Tuning an antibody against a Clostridium kluyveri regulator

The target, a predicted transcriptional regulator from Clostridium kluyveri (possibly just one domain of it): MTHNQNFLNLWISILYRYRKNYMNKKLEAYGGASGSSLLILSIYKNDGISQEQISDLLKVDKGSIARAIKKLEQGNYVRRQEDATDKRANKVYLTPKALALVPEIQSAITDWNKQIMTGIPVESQKIFLNCIEQMAKNACDTCL

The starting antibody Fv: VH: EVKLLESGPGLVQPSQTLSLTCTVSGFDKYGLSPSWVRQPPGKGLEWIAAIDRDGDKAYNSALKSRLSINRDTSKSQVFLKMNSLQTEDTAIYFCTRKNGRQGLDYWGPGTMVTVSS VL: DIQMTQSPPSLSASLGDKVTITCQASQDIDEFLAWYQQKPGKAPRQLIRYAAVPALGTPSRFSGSGSGRDFSFSISNVASEDIASYYCLQSNSKLTFGAGTKLEIK

Computed backbone of the complex, before any changes:
Amino acid sequence: MTHNQNFLNLWISILYRYRKNYMNKKLEAYGGASGSSLLILSIYKNDGISQEQISDLLKVDKGSIARAIKKLEQGNYVRRQEDATDKRANKVYLTPKALALVPEIQSAITDWNKQIMTGIPVESQKIFLNCIEQMAKNACDTCL
Amino acid sequence: EVKLLESGPGLVQPSQTLSLTCTVSGFDKYGLSPSWVRQPPGKGLEWIAAIDRDGDKAYNSALKSRLSINRDTSKSQVFLKMNSLQTEDTAIYFCTRKNGRQGLDYWGPGTMVTVSS
Amino acid sequence: DIQMTQSPPSLSASLGDKVTITCQASQDIDEFLAWYQQKPGKAPRQLIRYAAVPALGTPSRFSGSGSGRDFSFSISNVASEDIASYYCLQSNSKLTFGAGTKLEIK
């Protein structure tokens, strides 16, 4: 591994692409749900969350979230229920089909995280996680 | 890692007001939907109050006139107040997380409250 | 508020038995019912939600069924670590626990 921080953008790009490929391969048997694993987990952790809240939580535009939710709904992974007092605040819920998939998603993420941390001392992992969280906050603030 | 931790006075006298705090961590900003449940010694579980991610409050109807639940999302804390305490309010008080229709998925260890003159 | 009638209040079983606990709601709650295990001196743990969907880490010998007003929870092949009190919880409108069932191993 290189210690050269000048390649930061390269490492982020590699981690993003290879995590995506890993998750797609690991969950391939579950069809279109493999590309939406983070979305499924967000709903799992926050049952009845609205599409707008998902967009804010994941920092993904509302149009992309709406298309992903529609796809999951067509696959019977997600169902909607309009708020009786505010029809614009659509709440989304996992179906039993998606609830059964959650353990597989969590296992895949745990295995990925373990594999990419191989050879990194525990104290260095702690420092890295603190740093990358701050970097993500900085990135969000810069784009505002 | 999700954690919920209750804190309270331990011993309180009848007619006084109970004040409980729950400190939570490990939830994203939409996951802070706390609930309070109590259990008198040797008895069953009784739900008391909840506040959802949108700030809407719900109370056990039998206790509602004596209860107030509030939240400070910036400090990840929730507060329960119960007025006009009686000896029958002696219980372990649990902070829990309501996850919509899935029910109560995370629980704190509980804090004992004894109402005694 | 919705009332939940849980029975029996206590149960005695031998290792390997199958036991069943029931909850009846005072009104239709669809499938919005969960089951909890509470070991002595501990906080409750969610085992089942949506009447029949196991929570993560729930042993397969625990199962739930029902909808509407009538629900059941079963432990097949009872083990010594299953000594606990068991509660149902409706989550359709506010939250209401059943009175609980204490399981003992003879």

The site combines helical target residues, including Y44, K45, Q53, D56, L57 and L99, with loops carrying N46 to I49, R79, Q81 and Y93. Binder residues are marked heavy or light and numbered sequentially along each chain. Every structure and binding call here comes from prediction, and none has been measured. Each variant is built on the current lead, initially the starting design, and compared with it.

What does heavy N99D do? It makes a far poorer predicted binder. In CDR-H3, heavy N99 hydrogen bonds to the backbone of target Y44 and D47, and the variant cannot be placed with confidence. Aspartate has no side-chain hydrogen to donate and would bring negative charge near D47, which may explain the drop.

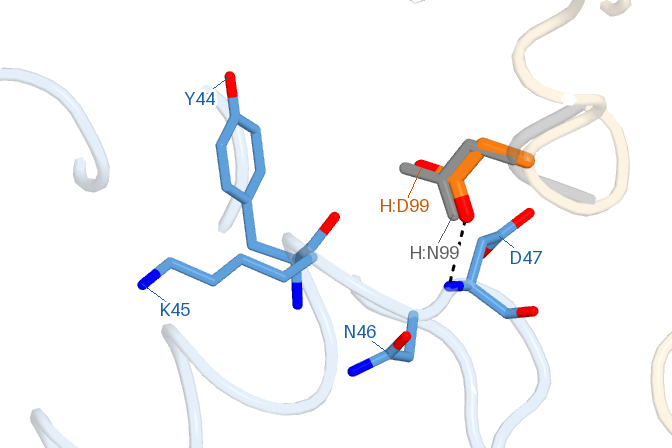
Heavy N99D beside target Y44, K45, N46 and D47, with the old side chain gray, the new one orange and the target blue. Dashes in these pictures mark polar contacts in a single prediction; the text follows the consensus of the predictions, so the two can differ.

How does heavy G31A fare? It scores about level with the lead. This CDR-H1 residue bonds to target N46 through its backbone, which alanine does too. Elsewhere, light E31 forms a salt bridge with target R79 and heavy R101 no longer crowds that arginine, to no net benefit. The lead keeps glycine.

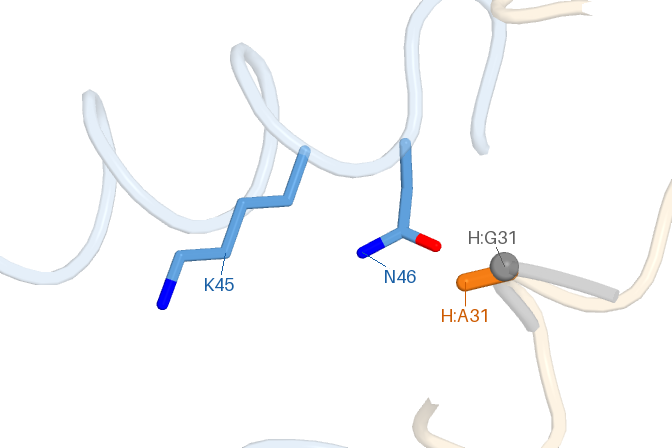
Heavy G31A with target K45 and N46.

What about heavy R97Q + heavy R101I? The calculation strongly disfavors the pair. In the lead's CDR-H3, heavy R97 bonds to the backbone of target K45, while heavy R101 bonds to Q81, rests against Y93 and holds D47 through its own backbone. The variant has no reliable pose, and the blame cannot be divided between the changes.

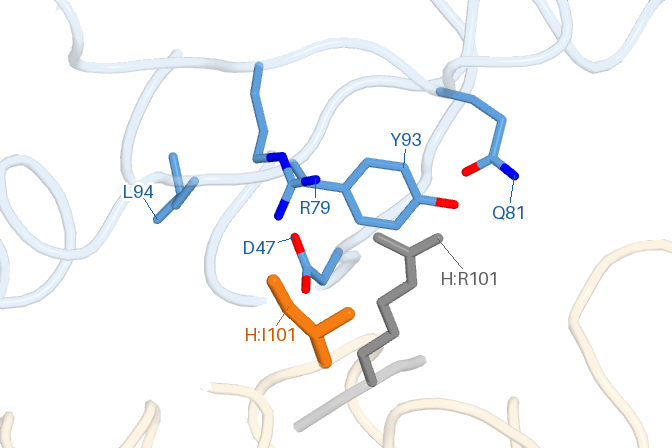
Heavy R101I among target D47, R79, Q81, Y93 and L94.

Where does heavy Y30F + heavy G100S land? Below the lead. Heavy Y30, in CDR-H1, lies across target I49, Q53 and L57 and hydrogen bonds to D56. Phenylalanine keeps the packing but lacks the hydroxyl for that bond. In CDR-H3, serine presses on target D47, which glycine only grazed. Light E31 pairs with target R79, but the bonds from heavy D54 to Q53 and heavy R101 to D47 vanish. Either change could be responsible.

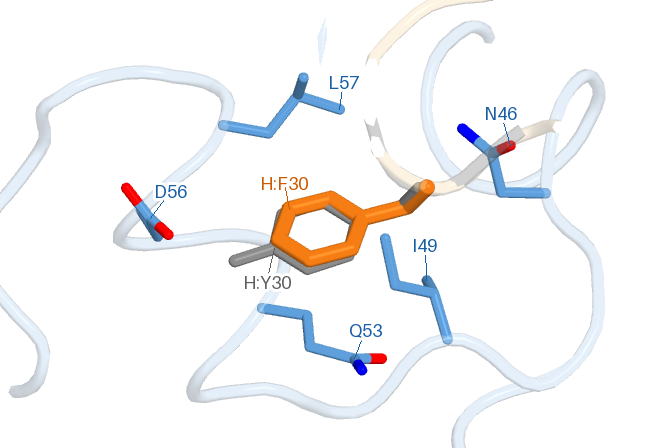
Heavy Y30F with target N46, I49, Q53, D56 and L57.

And heavy Y30R? By the model, it is much less likely to bind, and its placement is uncertain. Arginine could in principle pair with target D56, but a flexible, charged chain probably covers I49 and L57 less well than a flat ring.

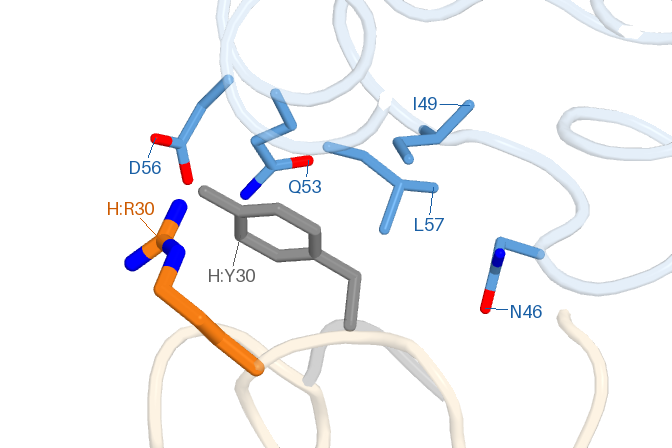
Heavy Y30R, overlaid on the earlier design's pose, with target N46, I49, Q53, D56 and L57.

What comes of heavy Q102L? A better predicted binder, which becomes the current lead. Glutamine at this CDR-H3 position bonded to the backbone of target Y44 and leaned on D47. Leucine gives up the bond and nestles against Y44, D47 and L99, suggesting that nonpolar contact is worth more here. Heavy R101 also stops crowding target R79.

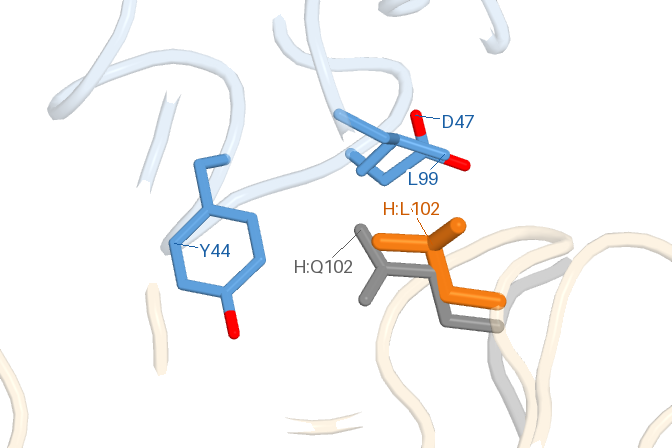
Heavy Q102L with target Y44, D47 and L99.

How does heavy L102M compare? The calculation finds little difference, so leucine stays. Methionine still touches target Y44 and D47 but not L99. Light Y50 loses target P96, while light E31 gains a salt bridge to R79. Another medium-sized nonpolar side chain seems acceptable.

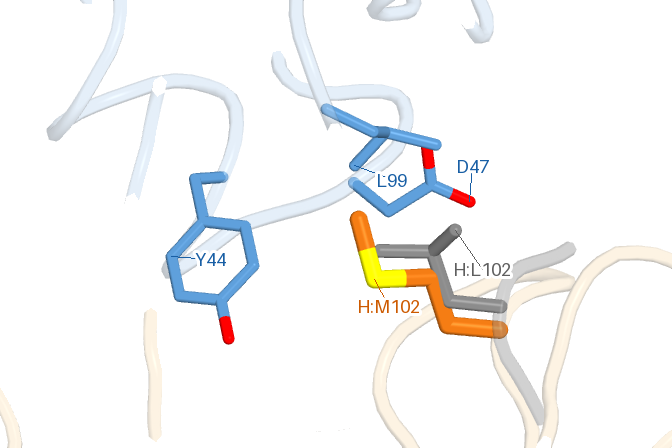
Heavy L102M with target Y44, D47 and L99.

What happens with heavy N99R? The variant scores far below the lead and yields no trustworthy pose. With opposite charges both faring badly here, the likely requirement is asparagine's compact, neutral amide, which fits the backbone of target Y44 and D47.

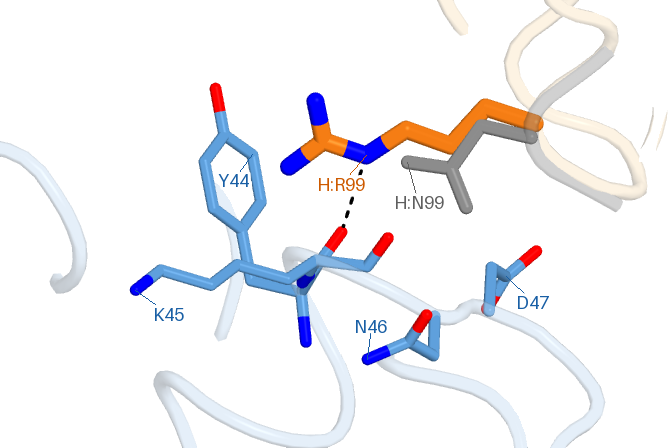
Heavy N99R beside target Y44, K45, N46 and D47.

What is the effect of heavy K29R? Predicted binding is essentially unchanged, and lysine stays. Either residue at this CDR-H1 position forms a salt bridge with target D56, though arginine also comes near the like-charged K59.

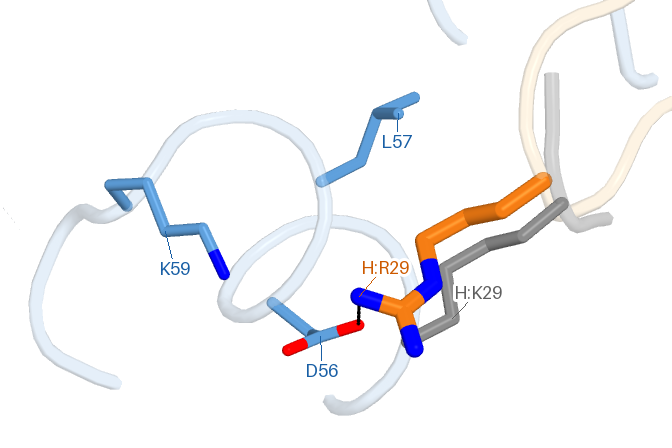
Heavy K29R with target D56, L57 and K59.

How about heavy Y30R + heavy L102P? This is a much poorer predicted binder, with no dependable pose. It removes both the ring over target I49 and L57 and the leucine against Y44 and L99. Proline may distort CDR-H3, but heavy Y30R was already very damaging alone, so proline's effect is unknown.

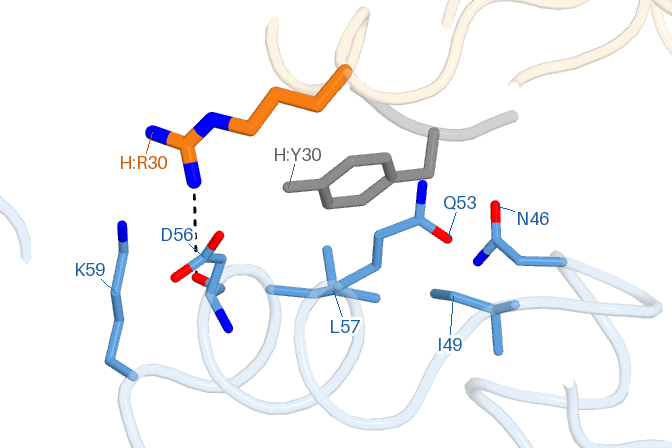
Heavy Y30R with target N46, I49, Q53, D56, L57 and K59.

What does the model make of heavy R53G + heavy L102I? It disfavors them. Heavy R53, in CDR-H2, bonds to the backbone of target N46, D47 and G48, whereas glycine makes no lasting contact. Isoleucine keeps target Y44 and D47 but misses L99. New contacts from light R49 and Y50 do not compensate. Since methionine missed L99 without penalty, the lost arginine is the likelier cause, though neither change is isolated.

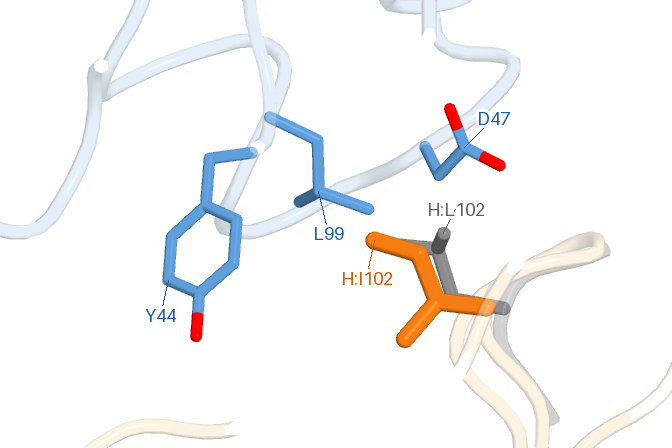
Heavy L102I with target Y44, D47 and L99.

Where does heavy L102D leave things? Far below the lead, with no settled placement on the target. A carboxylate would sit next to target D47 and against the nonpolar surfaces of Y44 and L99, probably incurring both repulsion and the cost of shedding water.

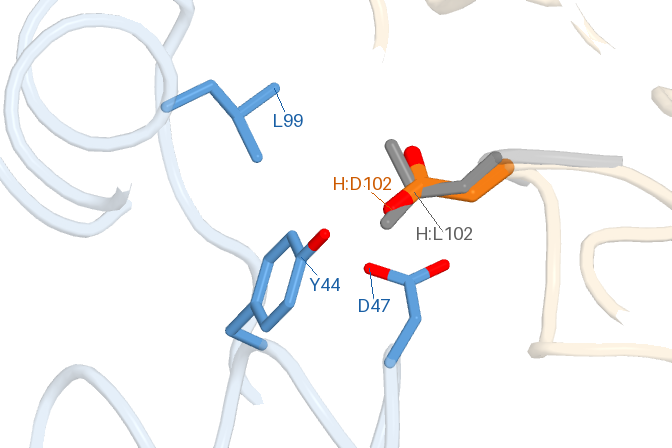
Heavy L102D with target Y44, D47 and L99.

What follows from light E31D? The calculation favors it, and it becomes the current lead. In the previous lead, this CDR-L1 glutamate had no consistent contact. Aspartate forms a salt bridge with target R79, light F32 and Y50 close against that arginine, and light R49 meets L99. Glutamate made the same bridge in earlier variants that were no better, so the gain may lie in the closer packing around the shorter side chain.

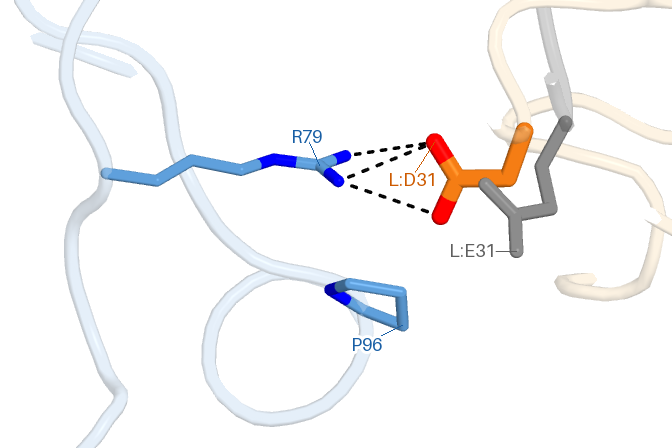
Light E31D with target R79 and P96.

How does light D30Q turn out? It is about as likely to bind as the lead, by the model, and is not kept. The CDR-L1 aspartate has no regular partner and glutamine only brushes target E82, so the position appears peripheral.

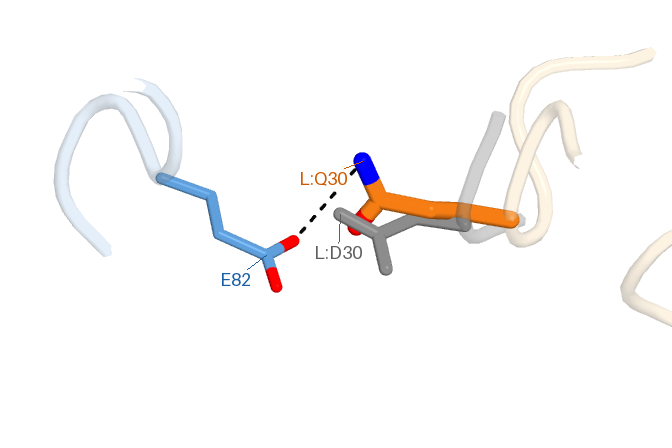
Light D30Q near target E82.

What about heavy G31Q + heavy R97Y? Together they make a poorer predicted binder. Tyrosine preserves arginine's bond to the backbone of target K45, and glutamine bonds there too, replacing glycine's link to N46. Light L56 gains target P103, but heavy R53 loses its bond to the N46 backbone and heavy Y30 loses its packing against D56. The looser hold on N46 may matter, though the changes cannot be separated.

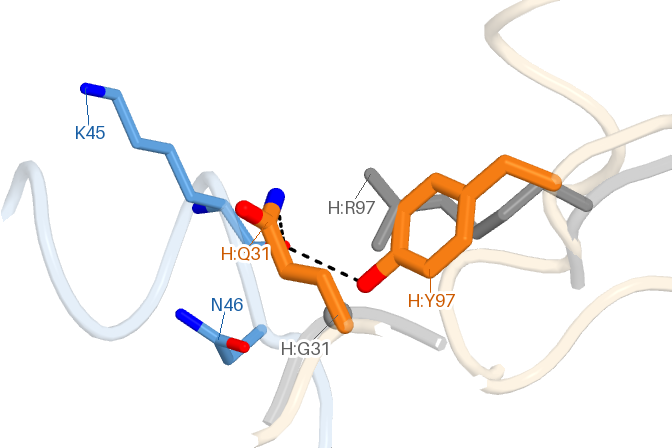
Heavy R97Y and heavy G31Q with target K45 and N46.

What do heavy R101Y + light N92K bring? The variant scores above the lead and replaces it. Tyrosine keeps the backbone bond to target D47 and the contact with Y93, and also lies against Q81. Light F32 now reaches Q81 too, and light R49 bonds to target Y44. Position 92, in CDR-L3, has no stable contact as either residue. The contacts point to the tyrosine, but the changes were only tested together.

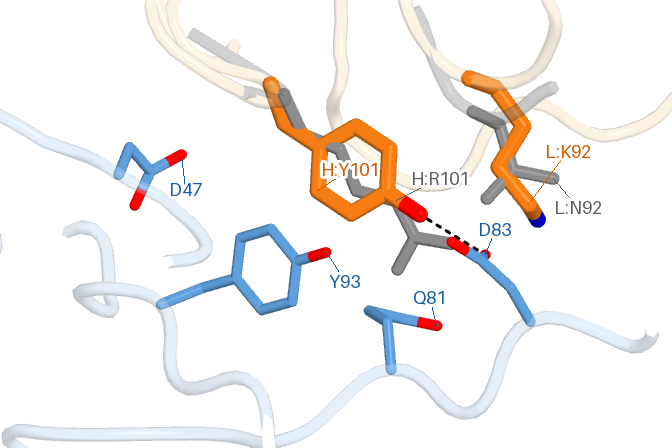
Heavy R101Y and light N92K with target D47, Q81, D83 and Y93.

And heavy L102W? It is strongly disfavored by the calculation. Tryptophan touches target Y44, D47 and L99 just as leucine does, but heavy N99 and light R49 lose their bonds to Y44, and heavy R53 loses its bond to the N46 backbone. The bulky ring probably pushes its neighbors out of position.

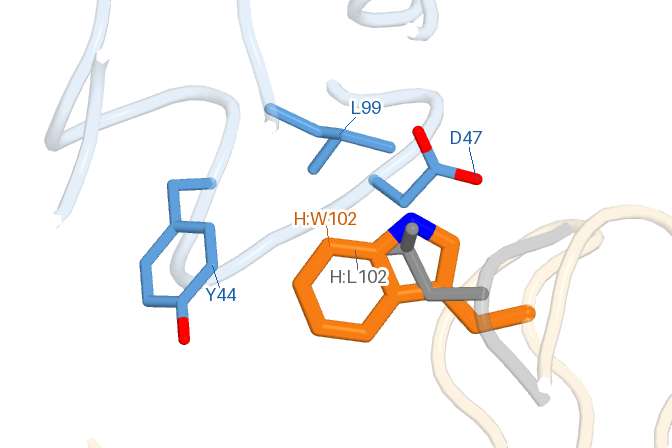
Heavy L102W with target Y44, D47 and L99.

The best design overall carries heavy R101Y + heavy Q102L + light E31D + light N92K. It is a far better predicted binder than the start, although confidence in its interface is only moderate.

Its sequence: VH: EVKLLESGPGLVQPSQTLSLTCTVSGFDKYGLSPSWVRQPPGKGLEWIAAIDRDGDKAYNSALKSRLSINRDTSKSQVFLKMNSLQTEDTAIYFCTRKNGYLGLDYWGPGTMVTVSS VL: DIQMTQSPPSLSASLGDKVTITCQASQDIDDFLAWYQQKPGKAPRQLIRYAAVPALGTPSRFSGSGSGRDFSFSISNVASEDIASYYCLQSKSKLTFGAGTKLEIK

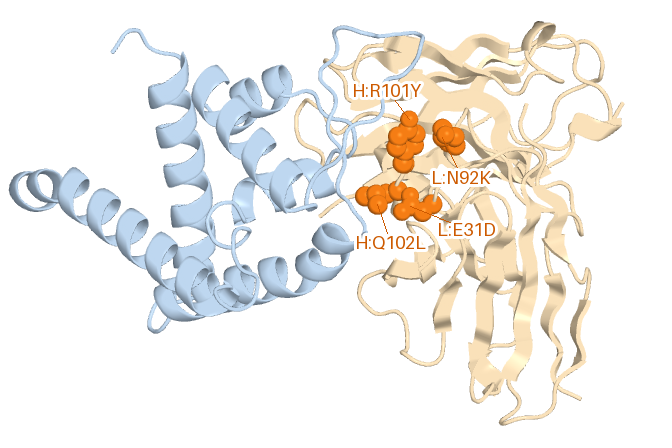
The final complex, with the target pale blue, the binder pale orange and the side chains that differ from the start as orange spheres.

So what does this target want? The predictions favor hydrogen bonds to its backbone from Y44 to G48, supplied by heavy R53, R97 and especially N99, where either charge tried is heavily penalized. In CDR-H1, they favor tyrosine at heavy 30 to cover target I49 and L57 and bond to D56, a positive residue at heavy 29, and a small one at heavy 31.

Heavy 102 does best with a medium-sized nonpolar side chain, leucine or methionine, against target Y44 and D47. Tyrosine at heavy 101 appears to suit target Q81 and Y93, though it arrived with light K92. Aspartate at light 31 pairs with target R79, while light F32, R49, Y50 and V53 cover the surface around R79 and L99. The things to avoid, by the model, are arginine at heavy 30, an acid or a very large ring at heavy 102, and changes that loosen the hydrogen bonds around target N46 and D47.